Interviewer: A proline in a target loop lies among several side chains of this minibinder. The target is a DUF4242 domain-containing protein from Chloroflexota, possibly just one domain of it.

Target sequence: MPRFIAVHTLPYTEAQFMEMLKQPMPKPPRGVAWKQTYCSFADHKFFCEWESPDKEAIEQTFKAMNMPFEAIHPVRLFDVAKKKLEK

Starting binder: SRMSEEERREARRAIAEEERELERLKREGGSADEIIESLKDREEQLRNAGLGGFVREFREDLMKLKDELSRDAILGQAEMLVRILKHKVSQ

Structure prediction before any mutation:
């Protein structure tokens, strides 16, 4: 499954981020899954890992959530401990 | 939080007022500054419900980001705040 990093600039403190997560959210399309996020609350930057068949499916999910984003990058993960690029 | 019924009613009115104001600004093409400023009265109106600081913090962060976010993104974030507030007062 292709992996992507979405980059967001968002105003949330930690408390606000947790409250936003409690809101009802549209179900993502089949094959689209949010995996984890690196949160930089001090810099107002959020780096979200997604699995998805393509970038457009992630964009549609953001539109449905009214979520602004700066970029969505296809990526592969280099595992330093294993010295491998994950598929 | 344990809001009294009167505090809850007051909070609901403030939130509904903001929702109406955001809809007006959306329709009329209000600027990012106008959208962010619409939250200022809600800080005071929500003080008795214990939510004034929450709103002020959000508004201040939006102000810091106003040149990095589009007008539509700022509107969307203000609308997200309204959804969060509705949820908090329904608890």
């Amino acid at each position: 499954m292709p992996r992507f990093i979405a980059v967001h600039t968002l105003p949330y403190t930690e408390a606000q981020f947790m409250e936003m997560l409690k809101q009802p959210m549209p179900k993502p399309p089949r094959g689209v899954a949010w995996k984890q996020t690196y949160c930089s609350f001090a810099d107002h930057k959020f780096f979200c890992e997604w699995e998805s068949p393509d970038k457009e499916a992630i964009e549609q999910t953001f539109k449905a959530m009214n979520m602004p984003f700066e970029a969505i990058h296809p990526v592969r993960l280099f595992d330093v401990a294993k010295k491998k690029l994950e598929k | 939080s344990r809001m009294s019924e009167e505090e809850r009613r007051e909070a609901r009115r403030a939130i509904a007022e903001e929702e109406r104001e955001l809809e007006r600004l959306k329709r009329e093409g209000g600027s990012a500054d106008e959208i962010i400023e619409s939250l200022k009265d809600r800080e005071e109106q929500l003080r008795n419900a214990g939510l004034g600081g929450f709103v002020r913090e959000f508004r201040e962060d939006l102000m810091k980001l106003k040149d990095e976010l589009s007008r539509d993104a700022i509107l969307g974030q203000a609308e997200m705040l309204v959804r969060i507030l509705k949820h908090k007062v329904s608890q």

How do the two meet?

Designer: That proline is P11. The binder's helix 3 runs along the target's T9 to Y12 stretch, also reaching H44, Q16 and E19. Helix 4 meets P11, Y12 and P68, then E19, M20, K22 and Q23. Every structure and outcome here comes from computation, and none is measured.

Interviewer: Each variant is compared with the working design, the best so far. What does F58P do in the binder's helix 3?

Designer: It is predicted to destabilize the complex severely. F58 lays its ring against the target's P11, Y12 and Q16, whereas the proline variant has no reliable placement. Proline removes the ring and lacks the backbone NH a helix needs, so both packing and helix shape may suffer.

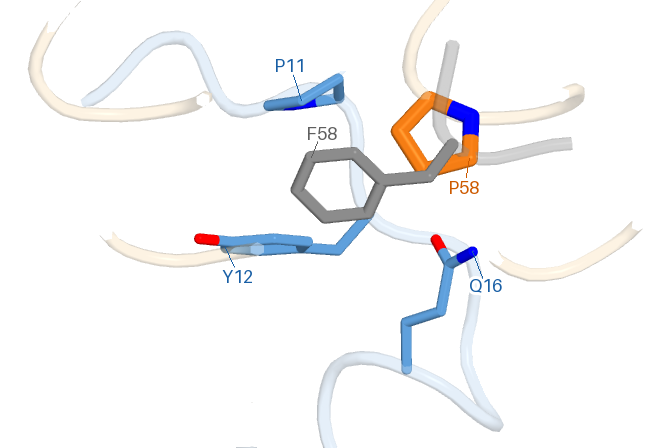
F58P beside target P11, Y12 and Q16, with the old side chain gray, the new one orange and target residues blue. Here and below, any dashes link polar atoms that lie close in one sampled model; the text follows the consensus of the predictions, so the two can differ.

Interviewer: And L65N, further along that helix?

Designer: A large destabilization is predicted. L65 nestles among the target's T9, L10, P11 and H44, and with asparagine the binding position becomes uncertain. A shorter, polar side chain probably fills this space poorly and is costly to bury.

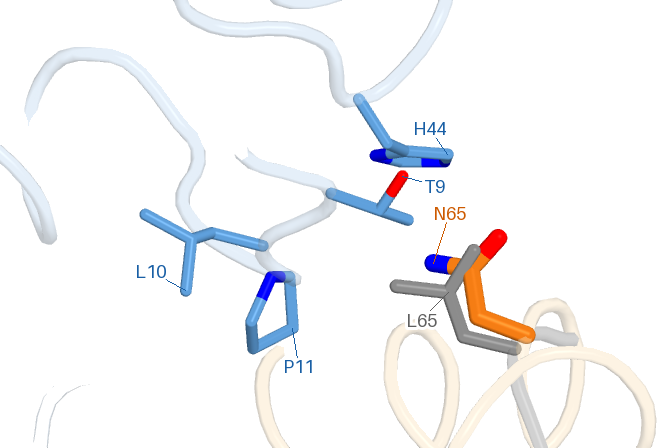
L65N overlaid on the earlier design's pose, with target T9, L10, P11 and H44.

Interviewer: What about I84Y, in helix 4?

Designer: This substitution is predicted to destabilize the complex. I84 rests against the target's E19, M20 and Q23, while the tyrosine variant yields no dependable arrangement. The long, flat ring may not fit a space shaped around compact isoleucine.

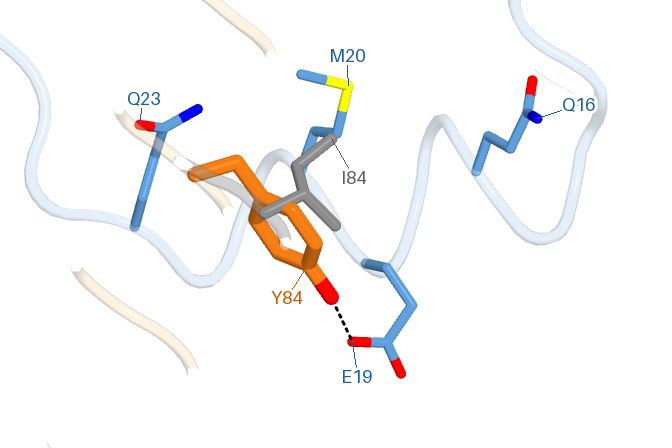
I84Y near target Q16, E19, M20 and Q23.

Interviewer: How does F54L fare, back in helix 3?

Designer: The prediction is a much less stable complex. F54 covers the target's Q16 and E19, and with leucine the binder cannot be placed with confidence. Both side chains are hydrophobic, so I infer that the broad face of the ring matters. Even polar residues have carbon stems for a ring to lie against.

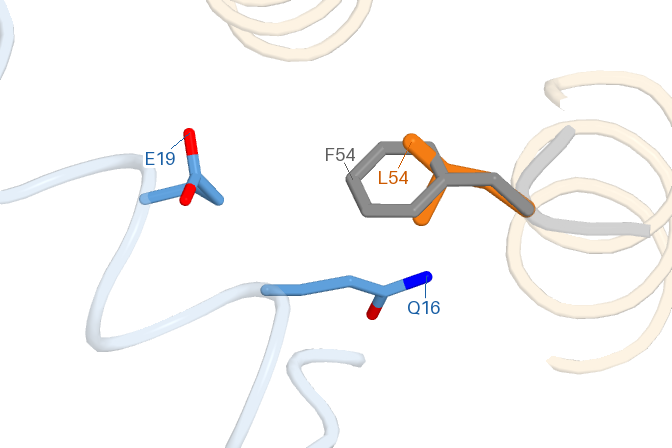
F54L next to target Q16 and E19.

Interviewer: What happens with H87R, near the end of helix 4?

Designer: Predicted stability stays about the same. Histidine touches the target's K22, and arginine does likewise, with no new partner to show for its length or charge. The working design is still the starting one.

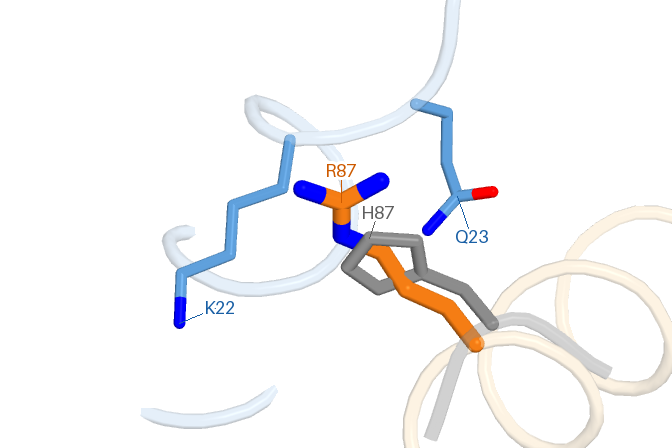
H87R alongside target K22 and Q23.

Interviewer: What of L69G, in the loop between helices 3 and 4?

Designer: It is expected to destabilize the complex greatly. L69 leans on the target's T9, but the glycine variant has no trustworthy pose. Glycine gives up the whole side chain and makes the loop more flexible, and either effect could be responsible.

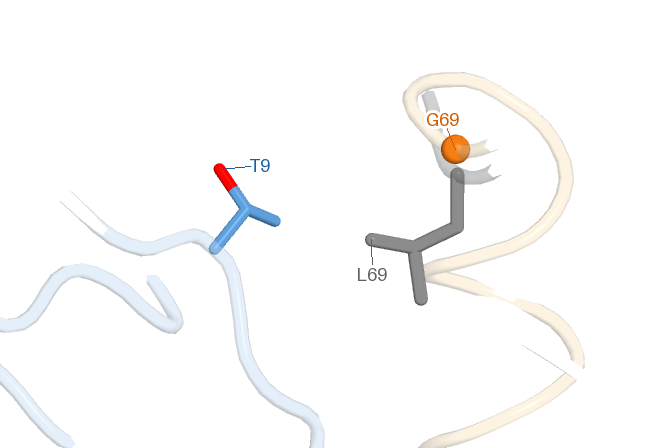
L69G superimposed on the earlier design's pose, with target T9.

Interviewer: And F58N?

Designer: Predicted stability falls sharply. Phenylalanine's contacts with the target's P11, Y12 and Q16 give way to an unresolved binding position. Asparagine is small, polar and a mediocre helix former, so it is probably a poor stand-in for a ring covering proline and tyrosine.

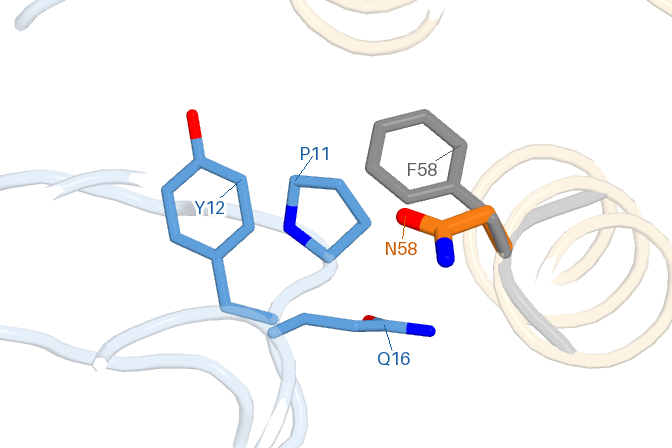
F58N laid over the earlier design's pose, with target P11, Y12 and Q16.

Interviewer: What does K88L do, toward the end of helix 4?

Designer: It is predicted to stabilize the complex. K88 forms a salt bridge with the target's E19, and leucine replaces that with close packing against the same residue. An exposed salt bridge can be worth little, since water competes for both charges and a flexible lysine must be held still. Leucine may offer a steadier fit, and K88L joins the working design.

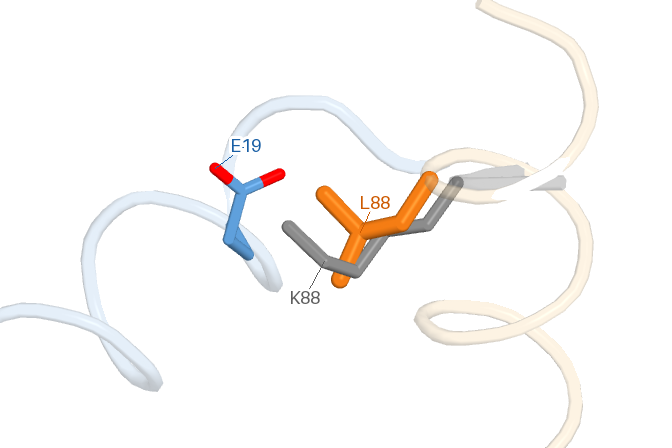
K88L facing target E19.

Interviewer: On that background, how does F58V do?

Designer: Heavy destabilization is the prediction. Where phenylalanine spans the target's P11, Y12 and Q16, valine leaves no credible docked arrangement. It is hydrophobic but short, and its branching near the backbone suits helices poorly. Being nonpolar is apparently not enough here.

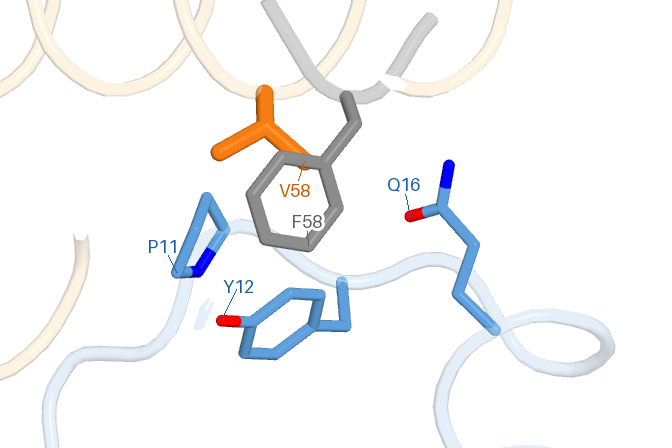
F58V by target P11, Y12 and Q16.

Interviewer: What about L65F?

Designer: The complex is predicted to be far less stable. Leucine's fit among the target's T9, L10, P11 and H44 is replaced by an uncertain pose. Together with L65N, this suggests a space selective for shape as well as nonpolar character, where a rigid ring may be too bulky.

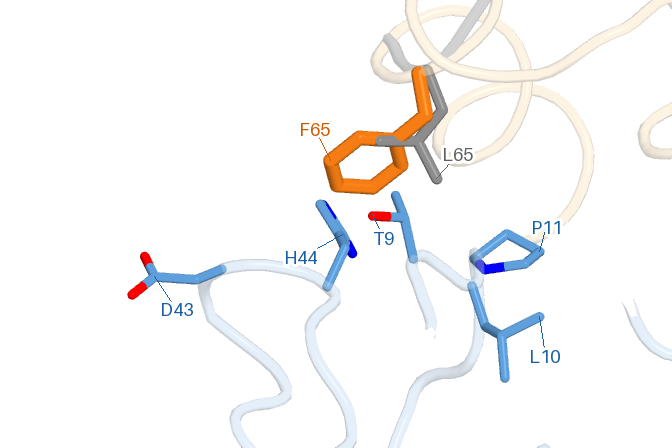
L65F overlaid on the earlier design's pose, with target T9, L10, P11, D43 and H44.

Interviewer: And H87R, now with L88 beside it?

Designer: Here it is predicted to stabilize the complex. In this working design, H87 only grazes the target's E19, K22 and Q23. Arginine lies properly against K22, although that brings like charges close together. Replacing K88 removes a neighboring positive charge, which may make arginine easier to accommodate, but the contacts don't settle the reason. H87R is carried forward with K88L.

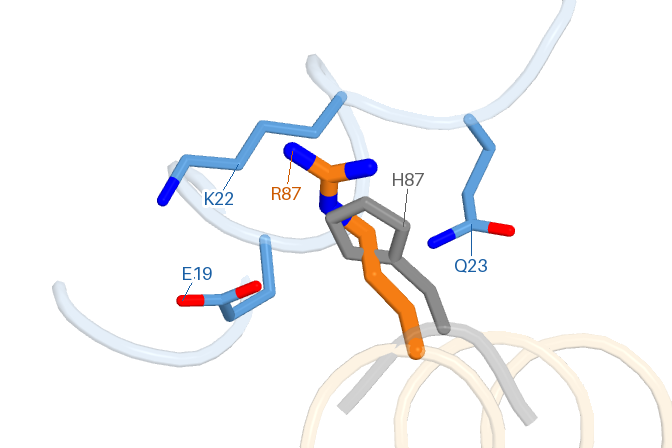
H87R near target E19, K22 and Q23.

Interviewer: How about I84L?

Designer: It is predicted to destabilize the complex strongly. Leucine touches the target's E19, M20 and Q23, just as isoleucine does. Elsewhere, the binder's R87 gains contact with Q23 and a hydrogen bond to the K22 backbone, while its F54 loses contact with the target's A15. Those shifts don't readily explain so large a drop. Given I84Y too, isoleucine's particular shape may set how the helices meet.

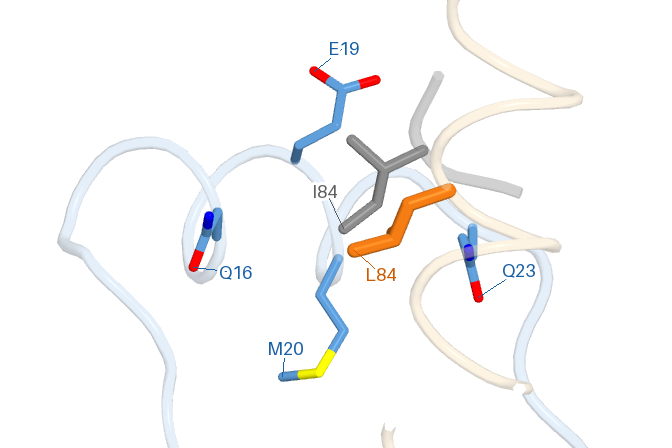
I84L among target Q16, E19, M20 and Q23.

Interviewer: What does D61N do in helix 3?

Designer: The prediction is a more stable complex. D61 sits against the target's P11 and H44. Asparagine keeps those contacts and adds a hydrogen bond to the P11 backbone. Its amide can donate to a carbonyl oxygen, which a charged aspartate cannot, and a neutral group is cheaper to bury. Both effects plausibly help, and D61N enters the working design.

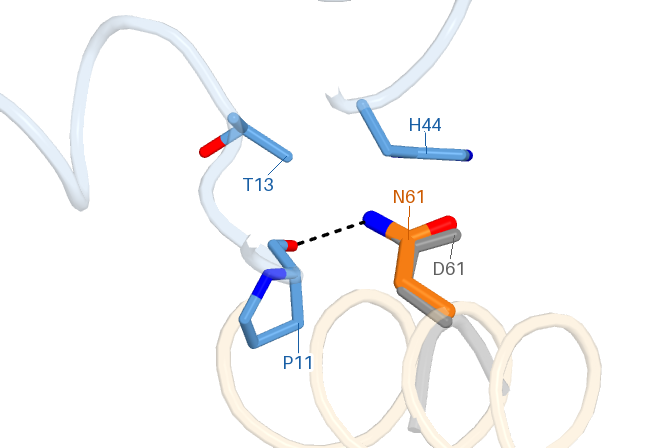
D61N with target P11, T13 and H44.

Interviewer: And A73T, early in helix 4?

Designer: It leaves predicted stability essentially unchanged. Alanine and threonine both touch the target's P68, while the binder's L65 loses contact with the target's L10 in the variant. There seems to be room for a slightly larger side chain, without a net benefit, so A73 stays.

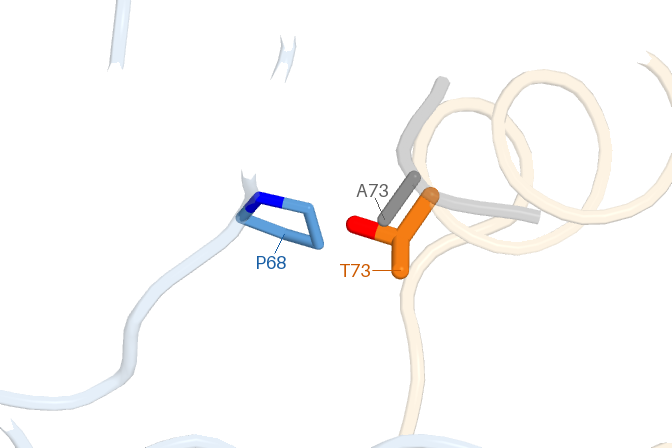
A73T opposite target P68.

Interviewer: What happens with L62Y, in helix 3?

Designer: A major loss of stability is predicted. Tyrosine touches the target's P11 as leucine does, and the binder's M80 gains contact with the target's Q23. However, the binder's F58 loses P11, Y12 and Q16. The larger ring probably crowds F58, one helical turn away, off its patch. A substitution can keep its own contact while spoiling a neighbor's.

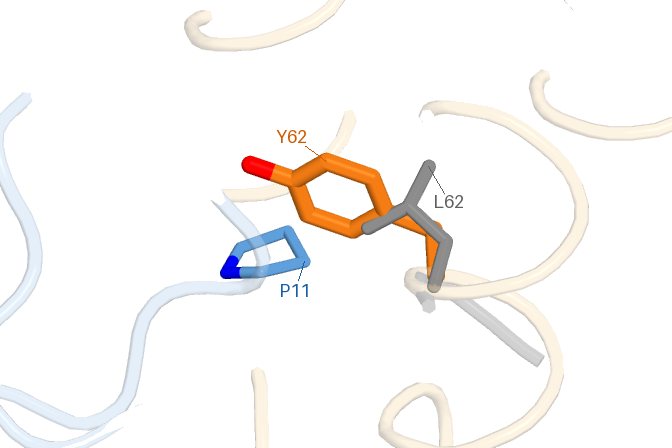
L62Y beside target P11.

Interviewer: And F58Q?

Designer: It is predicted to destabilize the complex substantially. Glutamine still reaches the target's P11 and Q16 but misses Y12, and the binder's L65 loses contact with the target's L10. Glutamine suits helices well, so poor helix formation is unlikely to explain every result at position 58. What proline, asparagine, valine and glutamine all lack is a large aromatic face.

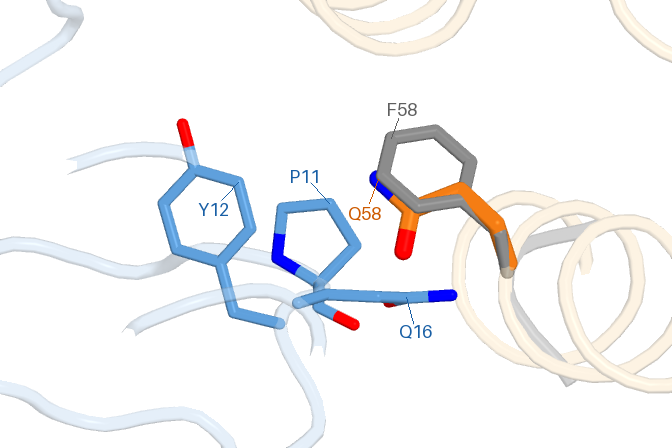
F58Q near target P11, Y12 and Q16.

Interviewer: Which design comes out best overall?

Designer: The one carrying K88L, H87R and D61N, which together are predicted to stabilize the complex greatly relative to the start. Its interface is modelled with confidence, and there R87 also forms a salt bridge with the target's E19 while staying close to K22.

Final binder: SRMSEEERREARRAIAEEERELERLKREGGSADEIIESLKDREEQLRNAGLGGFVREFRENLMKLKDELSRDAILGQAEMLVRILKRLVSQ

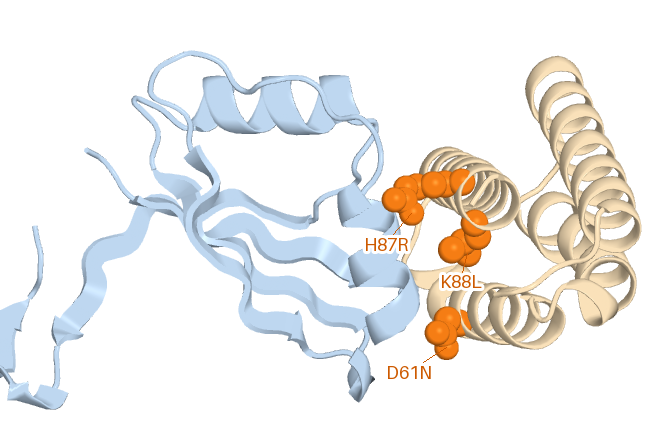
The whole final complex, with the target pale blue, the binder pale orange and side chains that differ from the start shown as orange spheres.

Interviewer: So what does this target want from a binder?

Designer: The predictions favor closely fitted nonpolar side chains around the target's P11. On the binder, that means phenylalanine at 58, leucine at 62 and 65, and leucine at 69 against the target's T9. They also favor asparagine at 61, which can donate a hydrogen bond to the P11 backbone. The binder's Q77, hydrogen-bonded to Y12, and M80, against M20, belong to the interface but are untested.

Along the target's Q16 to Q23 stretch, the predictions favor phenylalanine at binder position 54, isoleucine at 84 and leucine at 88, with arginine at 87 once that leucine is present. Position 73 accepts alanine or threonine. They argue against removing the rings at 54 and 58, introducing rings at 62, 65 or 84, putting a small polar residue at 65, or stripping the side chain from 69. Even exchanging isoleucine for leucine at 84 is disfavored, so shape appears to count as much as hydrophobic character.